Antibody variants against a halobacterial output domain

The surface this antibody covers on its target, a halobacterial output domain-containing protein from Halobacteria, runs from a strand near the N-terminus across one face of a helix to neighbouring strands and loops. It mixes nonpolar side chains with exposed backbone and polar or charged groups.

Target sequence: MSSVSNVVIRHRFDWSNTSPSSAIIAAIAAIENVNPMHLDLVLYRHIDPTALDTLVATDERIAVSFSLDDYLISIEGSDLTVRNR

The binder is an antibody Fv, made of the variable domains of a heavy chain (HC) and a light chain (LC).

Starting sequences: VH: EVQLVQSGAEVKKPGASVKVSCKASGYTFTSDLMHWVRQAPGQGLEWIGGIFPFKGTTKYRQKFQGRVTMTADTSTSTVYMELSSLRSEDTAVYYCARFLKDSGDDDDDYAFSVWGQGTLVTVSS VL: DVQVTQSPSSLSASVGDRVTITCRSSQSIDPSNLLLSLSWYLHKPGKAPQLLIYETSKLHSGVPDRFSGSGSGTDFTLTISSLQPEDFATYYCMQSYLMSATFGQGTKVEIK

Backbone model:
């Protein structure tokens, strides 16, 4: 069995000031010490970043979850959670 | 209970290497970030680098780039810091510190809330 | 690289005094962004550092409420409202961004 918790990042954002797609890229780039430009392409292959940003901005009741390589990404209201698999 | 237990004190000659261990318990080792910080006598706290055990990725302060290597052994929940080409100014207490992320509470603690007990490394001829 | 500067480097104070320590970061910390964090630590010889304040102004569990943090942008303050005997120590601010961190040079608070 995996460990009790696999949360790498849990952080509350103000989505009017920062887009969900940018927050995801920034967080993963920081913990992996990689160029954010490379992660733009990776994110695009898993979800449409513009659609994600628009959906979350439209309604705070939206919950979105998707896989990104070795991570599980969740957005619930203003909260971003990044978990490793 | 979250704990970080470090290896014991080391005495080294200039030019040698030292490898300090930090064994973690009480939390999900691979999901958290681990950092190393030192304090030389009469000096302030100095950040050395960090490691993300899940990916094995590292980031080092530029001053230490080329002399420091951090690794993680997920099977033993242990992080290692190795510093090479030791000099007298490397004499310091070395600490590991966990970059805290709450295990499901609403509080976010992006800070070093849990520290190892420290490892004295003495470099003398 | 991010630079973090504390002021003063040392001060002398008596039990009961109000103490203020300032911290300036070369990189602005915007409340909306987010993975940048500023925290404050207490350090005594022979002991590991202790977290006091995280996310600029939040008290770590078990820290007395005589400690408070404030600030925004590049300028931050740690305040001890009424100094106690156990508060004579060296204080550090630290700016972090997940895998990286920068400590200020420290402020030694000594008994007058």
């Amino acid at each position: 069995m995996s460990s009790v918790s696999n949360v790498v990042i849990r952080h509350r954002f103000d989505w009017s000031n920062t887009s969900p797609s940018s927050a995801i890229i920034a967080a993963i780039a920081a913990i992996e010490n990689v160029n954010p430009m490379h992660l733009d392409l990776v994110l695009y292959r898993h979800i449409d970043p513009t659609a994600l940003d628009t959906l979350v901005a439209t309604d705070e009741r939206i919950a979105v979850s998707f896989s990104l390589d070795d991570y599980l990404i969740s957005i619930e209201g203003s909260d971003l959670t990044v978990r490793n698999r | 209970e979250v704990q970080l237990v470090q290896s014991g004190a080391e005495v080294k000659k200039p030019g040698a290497s030292v490898k300090v261990s930090c064994k973690a318990s009480g939390y999900t080792f691979t999901s958290d970030l681990m950092h190393w910080v030192r304090q030389a006598p009469g000096q302030g706290l100095e950040w050395i680098g960090g490691i993300f055990p899940f990916k094995g990725t590292t980031k080092y302060r530029q001053k230490f780039q080329g002399r420091v290597t951090m690794t993680a052994d997920t099977s033993t929940s242990t992080v290692y810091m190795e510093l090479s080409s030791l000099r007298s100014e490397d004499t310091a207490v070395y600490y590991c510190a966990r970059f805290l992320k709450d295990s499901g509470d609403d509080d976010d603690d992006y800070a070093f809330s849990v520290w190892g007990q420290g490892t004295l490394v003495t470099v003398s001829s | 690289d991010v630079q973090v500067t504390q002021s003063p480097s040392s001060l002398s104070a008596s039990v009961g005094d109000r103490v203020t320590i300032t911290c300036r970061s070369s990189q602005s910390i915007d409340p909306s962004n987010l993975l940048l964090s500023l925290s404050w630590y207490l350090h005594k010889p022979g002991k590991a550092p202790q977290l006091l304040i995280y996310e600029t102004s939040k008290l770590h569990s078990g820290v007395p409420d005589r400690f408070s943090g404030s600030g925004s942008g590049t300028d931050f303050t740690l305040t001890i409202s009424s100094l106690q005997p156990e508060d004579f120590a060296t204080y550090y601010c630290m700016q972090s961004y997940l895998m990286s961190a920068t400590f200020g040079q420290g402020t030694k608070v000594e008994i007058k």

All structures here are predictions, and every verdict on binding comes from scoring their interfaces, not from measurement. Numbering is sequential along each chain, and residues without an HC or LC prefix belong to the target.

At the start, HC CDR1 lies along S5, N6 and N84, HC CDR2 covers I31 to N33 together with D70 and Y71, and HC CDR3 follows the strand from V8 to H11. The LC loops reach H11, F13 and the helix from A26 to I31. Each step makes one change to the parent, meaning the best design so far.

Step 1. LC L35→F, in CDR1, is predicted to bind better than the starting design. The leucine rests against H11, F13, A26 and A27, and the phenylalanine keeps those partners. Its larger ring probably fills the space between the target's aromatic residues and small helix alanines more fully. Elsewhere, HC T30 gains a hydrogen bond to N84, while the LC L34 backbone loses one to H11. This variant becomes the parent.

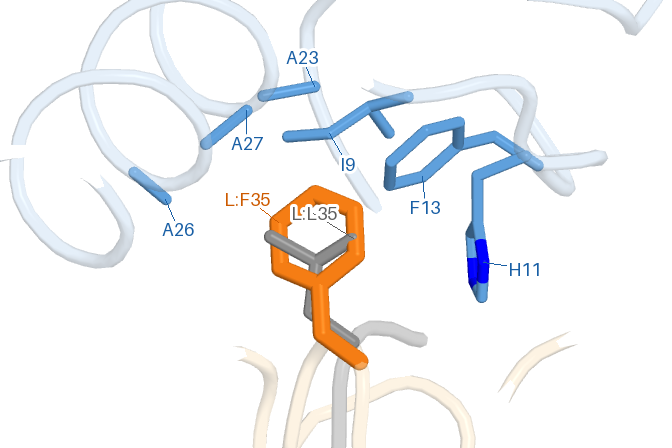
LC L35→F is shown with I9, H11, F13, A23, A26 and A27, with the old side chain gray, the new one orange and the target's residues blue. Each close-up shows one of several predicted models, with close polar atoms joined by dashes; the discussion ignores those that don't recur across predictions.

Step 2. HC D32→Y, in CDR1, scores above the parent. Neither side chain holds a steady contact with the target, so direct contacts do not explain the result. The nearby HC T30 backbone regains a hydrogen bond to N84, which may mean that tyrosine helps position the loop. The change is carried forward.

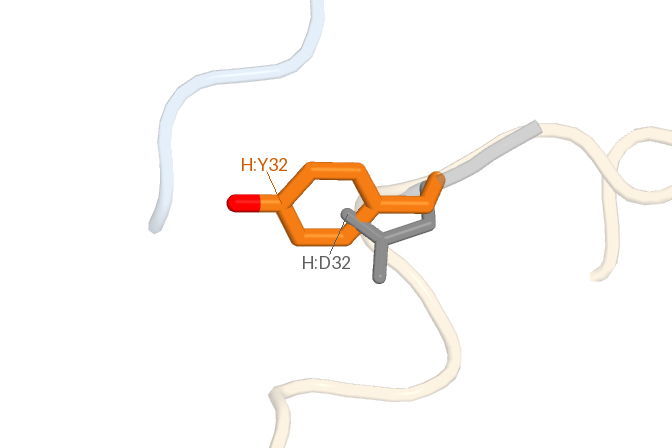
HC D32→Y is shown with no target residue near enough to draw.

Step 3. With HC D108→I, in CDR3, the design scores about level with the parent. The aspartate lies against H11, whereas the isoleucine lies against R10, and HC S31 adds a hydrogen bond to the S5 backbone. The exchange appears even, suggesting that a negative charge is not essential here. The parent stays.

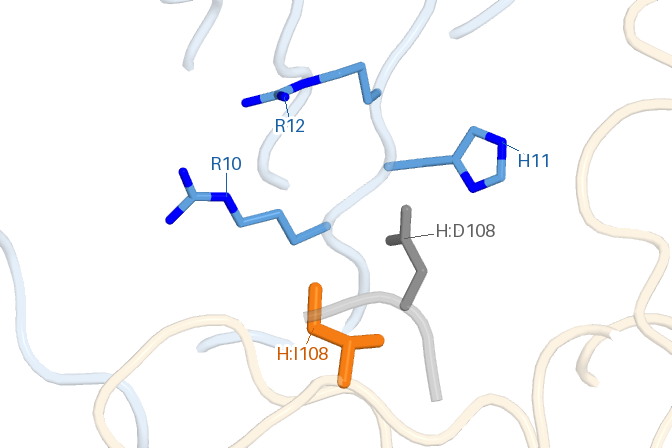
HC D108→I appears beside target R10, H11 and R12.

Step 4. HC F54→I, in CDR2, is predicted to bind far worse. The phenylalanine spreads across D70, Y71, N84 and R85, but with isoleucine the antibody cannot be placed reliably on the target. Nonpolar character alone seems insufficient, perhaps because a shorter, branched side chain cannot cover the same surface as a flat ring. HC F54 is retained.

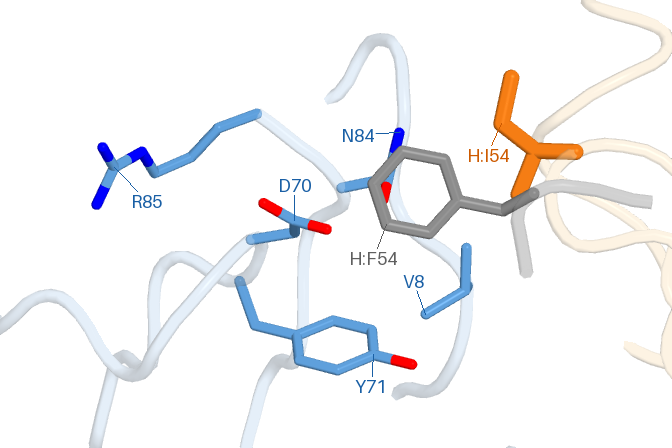
HC F54→I is drawn with target V8, D70, Y71, N84 and R85.

Step 5. HC T30→Q, in CDR1, leaves predicted binding about the same. The threonine bonds to N84 through its backbone, while the glutamine only grazes that residue. HC T28 gains contact with S5 and HC K101 with V8, but HC Y110 loses its hydrogen bond to the R10 backbone. These shifts may cancel, and the change is not kept.

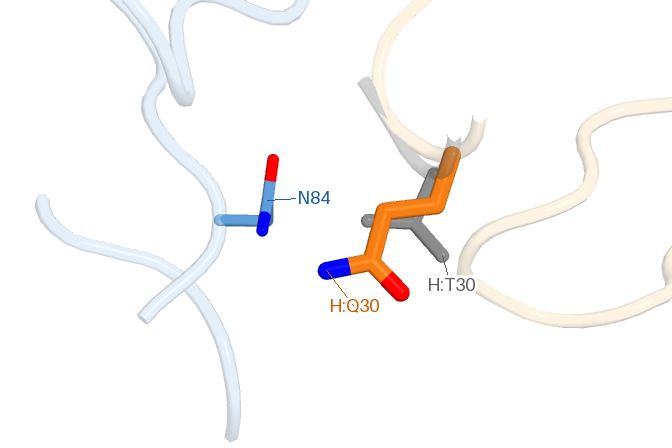
HC T30→Q is shown next to target N84.

Step 6. The variant with HC T57→H, in CDR2, scores far below the parent. Threonine hydrogen-bonds to the I31 backbone and touches E32. Histidine still touches E32 but bonds to that residue's backbone instead, and HC K55 loses its packing against E32 and Y71. The bulkier ring may disturb how the loop sits at the end of the helix. New contacts from HC T28 and HC S31 to S5, and from HC K101 to V8, do not compensate. Threonine stays.

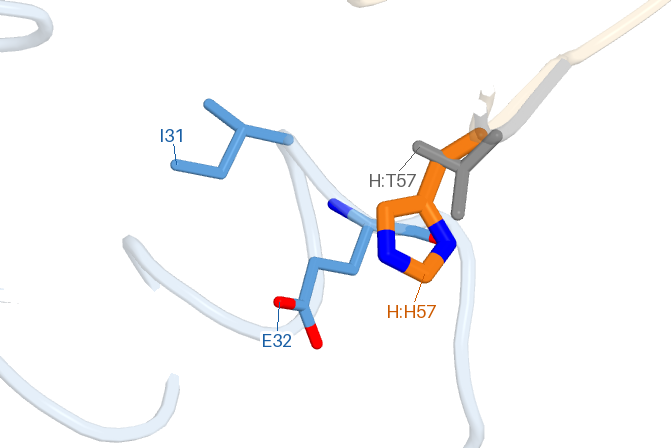
HC T57→H appears with target I31 and E32.

Step 7. LC Y97→E, in CDR3, scores roughly the same as the parent. The tyrosine leans on A30 in the helix, and the glutamate finds no lasting partner. That contact therefore seems to contribute little. The parent is unchanged.

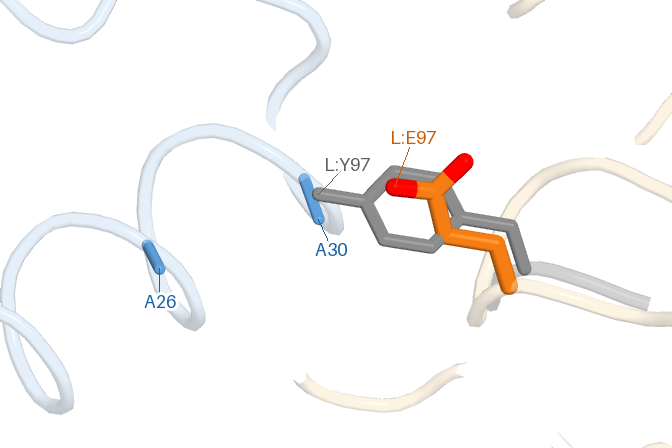
LC Y97→E is drawn near target A26 and A30.

Step 8. After HC F54→S, the antibody is predicted to bind far worse. No dependable arrangement of the complex emerges once the ring covering D70, Y71, N84 and R85 is removed. Since small, polar serine and nonpolar isoleucine both fare badly, the broad aromatic face is probably what matters. The change is dropped.

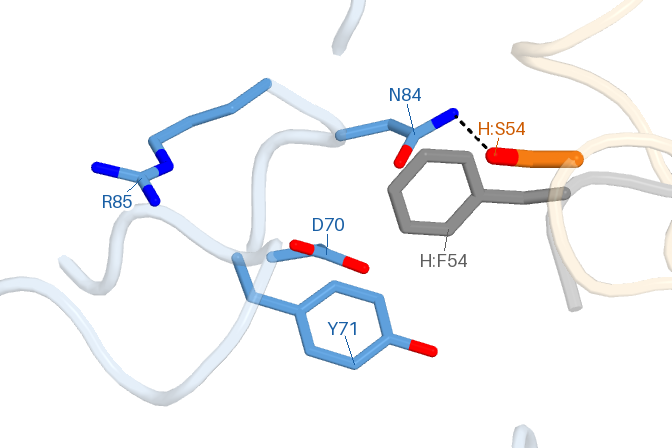
HC F54→S is shown with target D70, Y71, N84 and R85.

Step 9. LC Y97→V makes little difference to predicted binding. Valine does not maintain the tyrosine's contact with A30, although LC M99 now reaches that alanine. Together with the glutamate result, this suggests a position tolerant of quite different chemistry. The parent keeps its tyrosine.

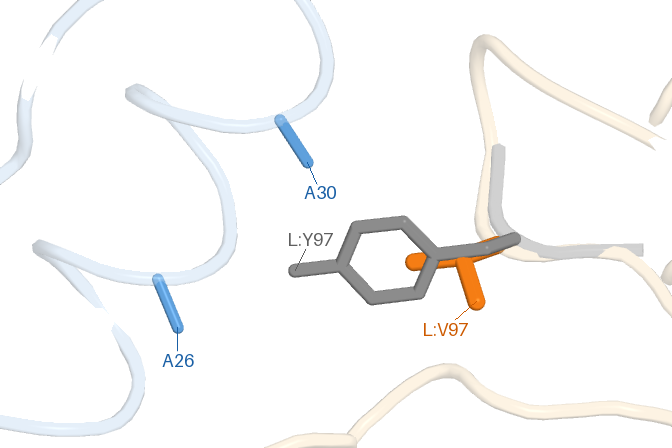
LC Y97→V appears near target A26 and A30.

Step 10. LC P31→N, in CDR1, scores on a par with the parent. Proline only brushes T18, and asparagine is similarly loose against N17 and T18, so this position seems peripheral. A new hydrogen bond from the HC G104 backbone to R10 brings no clear benefit, and the change is left behind.

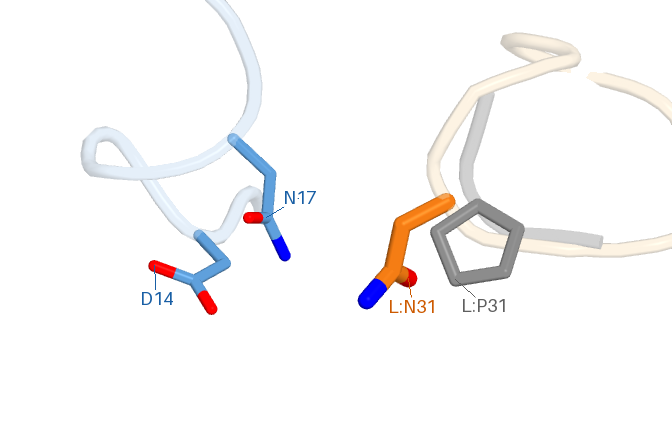
LC P31→N is drawn with target D14 and N17.

Step 11. With HC L33→H, in CDR1, the design is predicted to bind better. Leucine simply packs against I31, whereas histidine keeps that contact and also hydrogen-bonds to the I31 backbone. HC T57 moves its own bond from the backbone of I31 to that of E32, so the gain plausibly comes from satisfying more polar backbone groups at the end of the helix. Farther away, HC T28 bonds to the S5 backbone and LC F35 reaches I9, while HC Y110 loses its bond to the R10 backbone and LC L34 leaves T18. This variant becomes the parent.

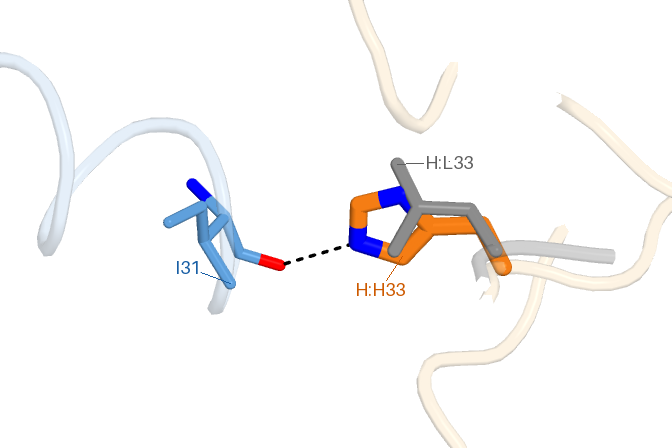
HC L33→H is shown beside target I31.

Step 12. HC S31→R, in CDR1, scores far below the parent. The serine sits against N6 and hydrogen-bonds to N84, while the arginine variant yields no trustworthy model of the complex. A long, charged side chain may simply not fit between these parts of the target. Serine is retained.

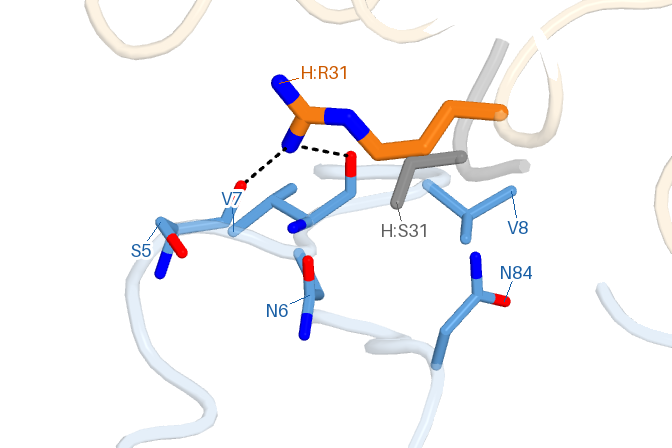
HC S31→R appears with target S5, N6, V7, V8 and N84.

Step 13. HC S31→Y is predicted to bind far worse than the parent. Tyrosine has a hydroxyl, as serine does, but holds it much farther from the backbone, where it is unlikely to reproduce the bond to N84. The antibody's placement is again uncertain. Bulk, which tyrosine and arginine share, is the likely problem beside N6, and the change is discarded.

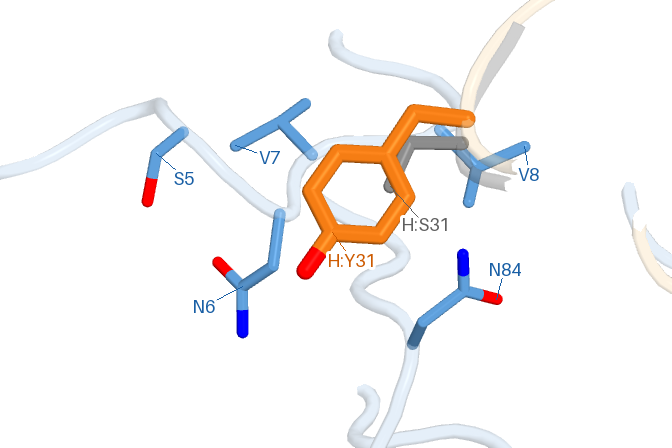
HC S31→Y is drawn with target S5, N6, V7, V8 and N84.

Step 14. The change HC F52→R, in CDR2, scores far below the parent. Phenylalanine lies among V8, I31, E32 and Y71, bridging strand and helix, and with arginine no convincing bound arrangement is found. Despite the acidic E32, this patch is largely nonpolar, so burying a charge there is probably costly. The parent stands.

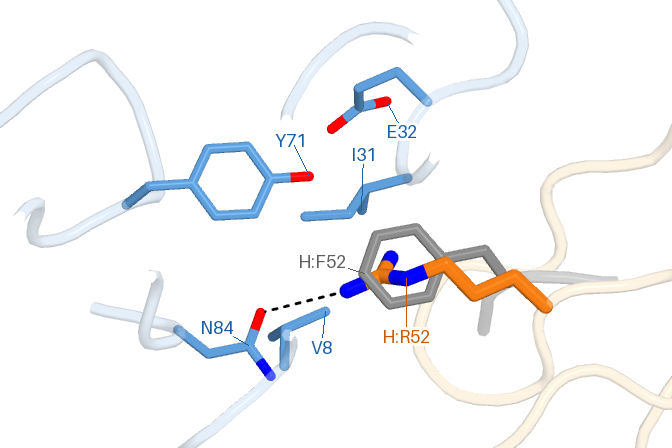
HC F52→R is shown with target V8, I31, E32, Y71 and N84.

Step 15. With HC K101→G, in CDR3, predicted binding is far worse. Lysine lies along V8 and I9, presumably using the hydrocarbon part of its side chain, while glycine scarcely reaches V8. Lost packing and a more flexible loop could both contribute. HC K55 gains contact with D70 without making up the loss, so HC K101 stays.

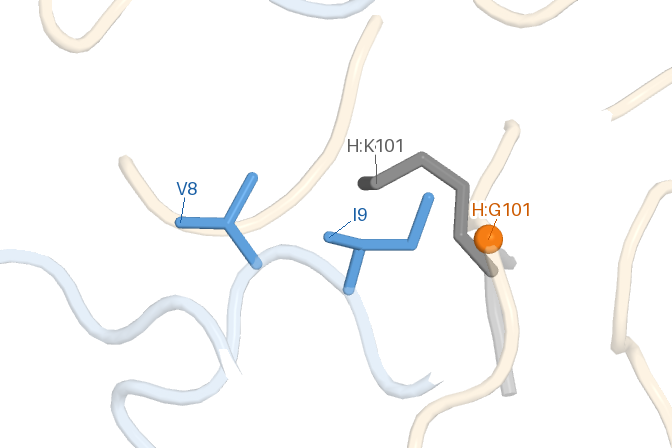
HC K101→G appears beside target V8 and I9.

Step 16. HC F52→L scores far below the parent. Leucine preserves the nonpolar character of the ring that meets V8, I31, E32 and Y71, yet the complex cannot be modelled with confidence. Charge is thus unlikely to be the whole explanation for the arginine result, and both variants point to a need for the ring's size and shape. The change is not kept.

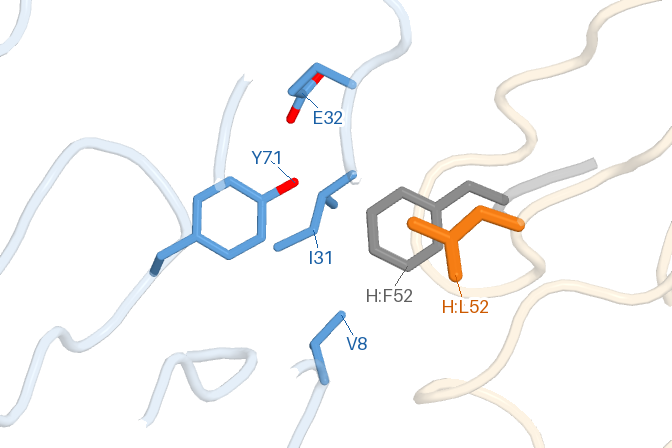
HC F52→L is drawn with target V8, I31, E32 and Y71.

The best design overall is the one from step 11, which carries LC L35→F, HC D32→Y and HC L33→H. It is predicted to bind far better than the start, and its interface is modelled with confidence.

Final sequences: VH: EVQLVQSGAEVKKPGASVKVSCKASGYTFTSYHMHWVRQAPGQGLEWIGGIFPFKGTTKYRQKFQGRVTMTADTSTSTVYMELSSLRSEDTAVYYCARFLKDSGDDDDDYAFSVWGQGTLVTVSS VL: DVQVTQSPSSLSASVGDRVTITCRSSQSIDPSNLFLSLSWYLHKPGKAPQLLIYETSKLHSGVPDRFSGSGSGTDFTLTISSLQPEDFATYYCMQSYLMSATFGQGTKVEIK

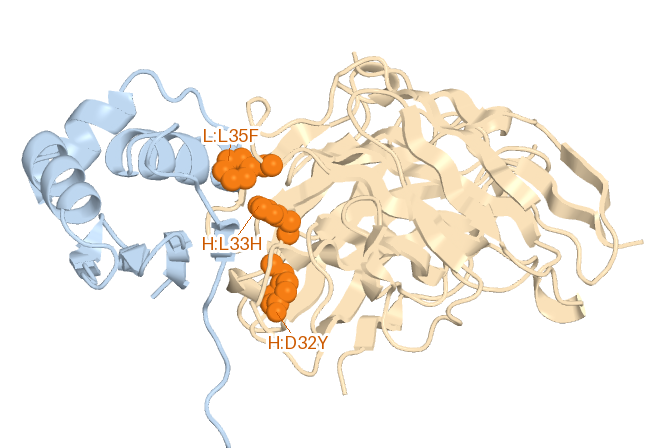
The whole final complex is shown with the target pale blue, the binder pale orange and the side chains that differ from the start as orange spheres.

Against this target, the predictions favor aromatic rings on its main packing surfaces: HC F52 among V8, I31 and Y71, HC F54 across D70, Y71 and N84, and LC F35 between H11, F13 and the helix alanines. They also favor a long side chain, such as that of HC K101, along V8 and I9. Tyrosine is preferred to aspartate at HC position 32, apparently for indirect reasons.

The favored polar contacts seem to depend on fit, with a small serine at HC position 31 beside N6 and N84, a histidine at HC position 33 that both packs and bonds at I31, and a compact threonine at HC position 57 near the end of the helix. HC T30, HC D108, LC P31 and LC Y97 tolerate the changes tried without gaining from them. The predictions argue against replacing either HC CDR2 phenylalanine with a nonaromatic residue, adding bulk at HC S31 or HC T57, or removing the side chain of HC K101.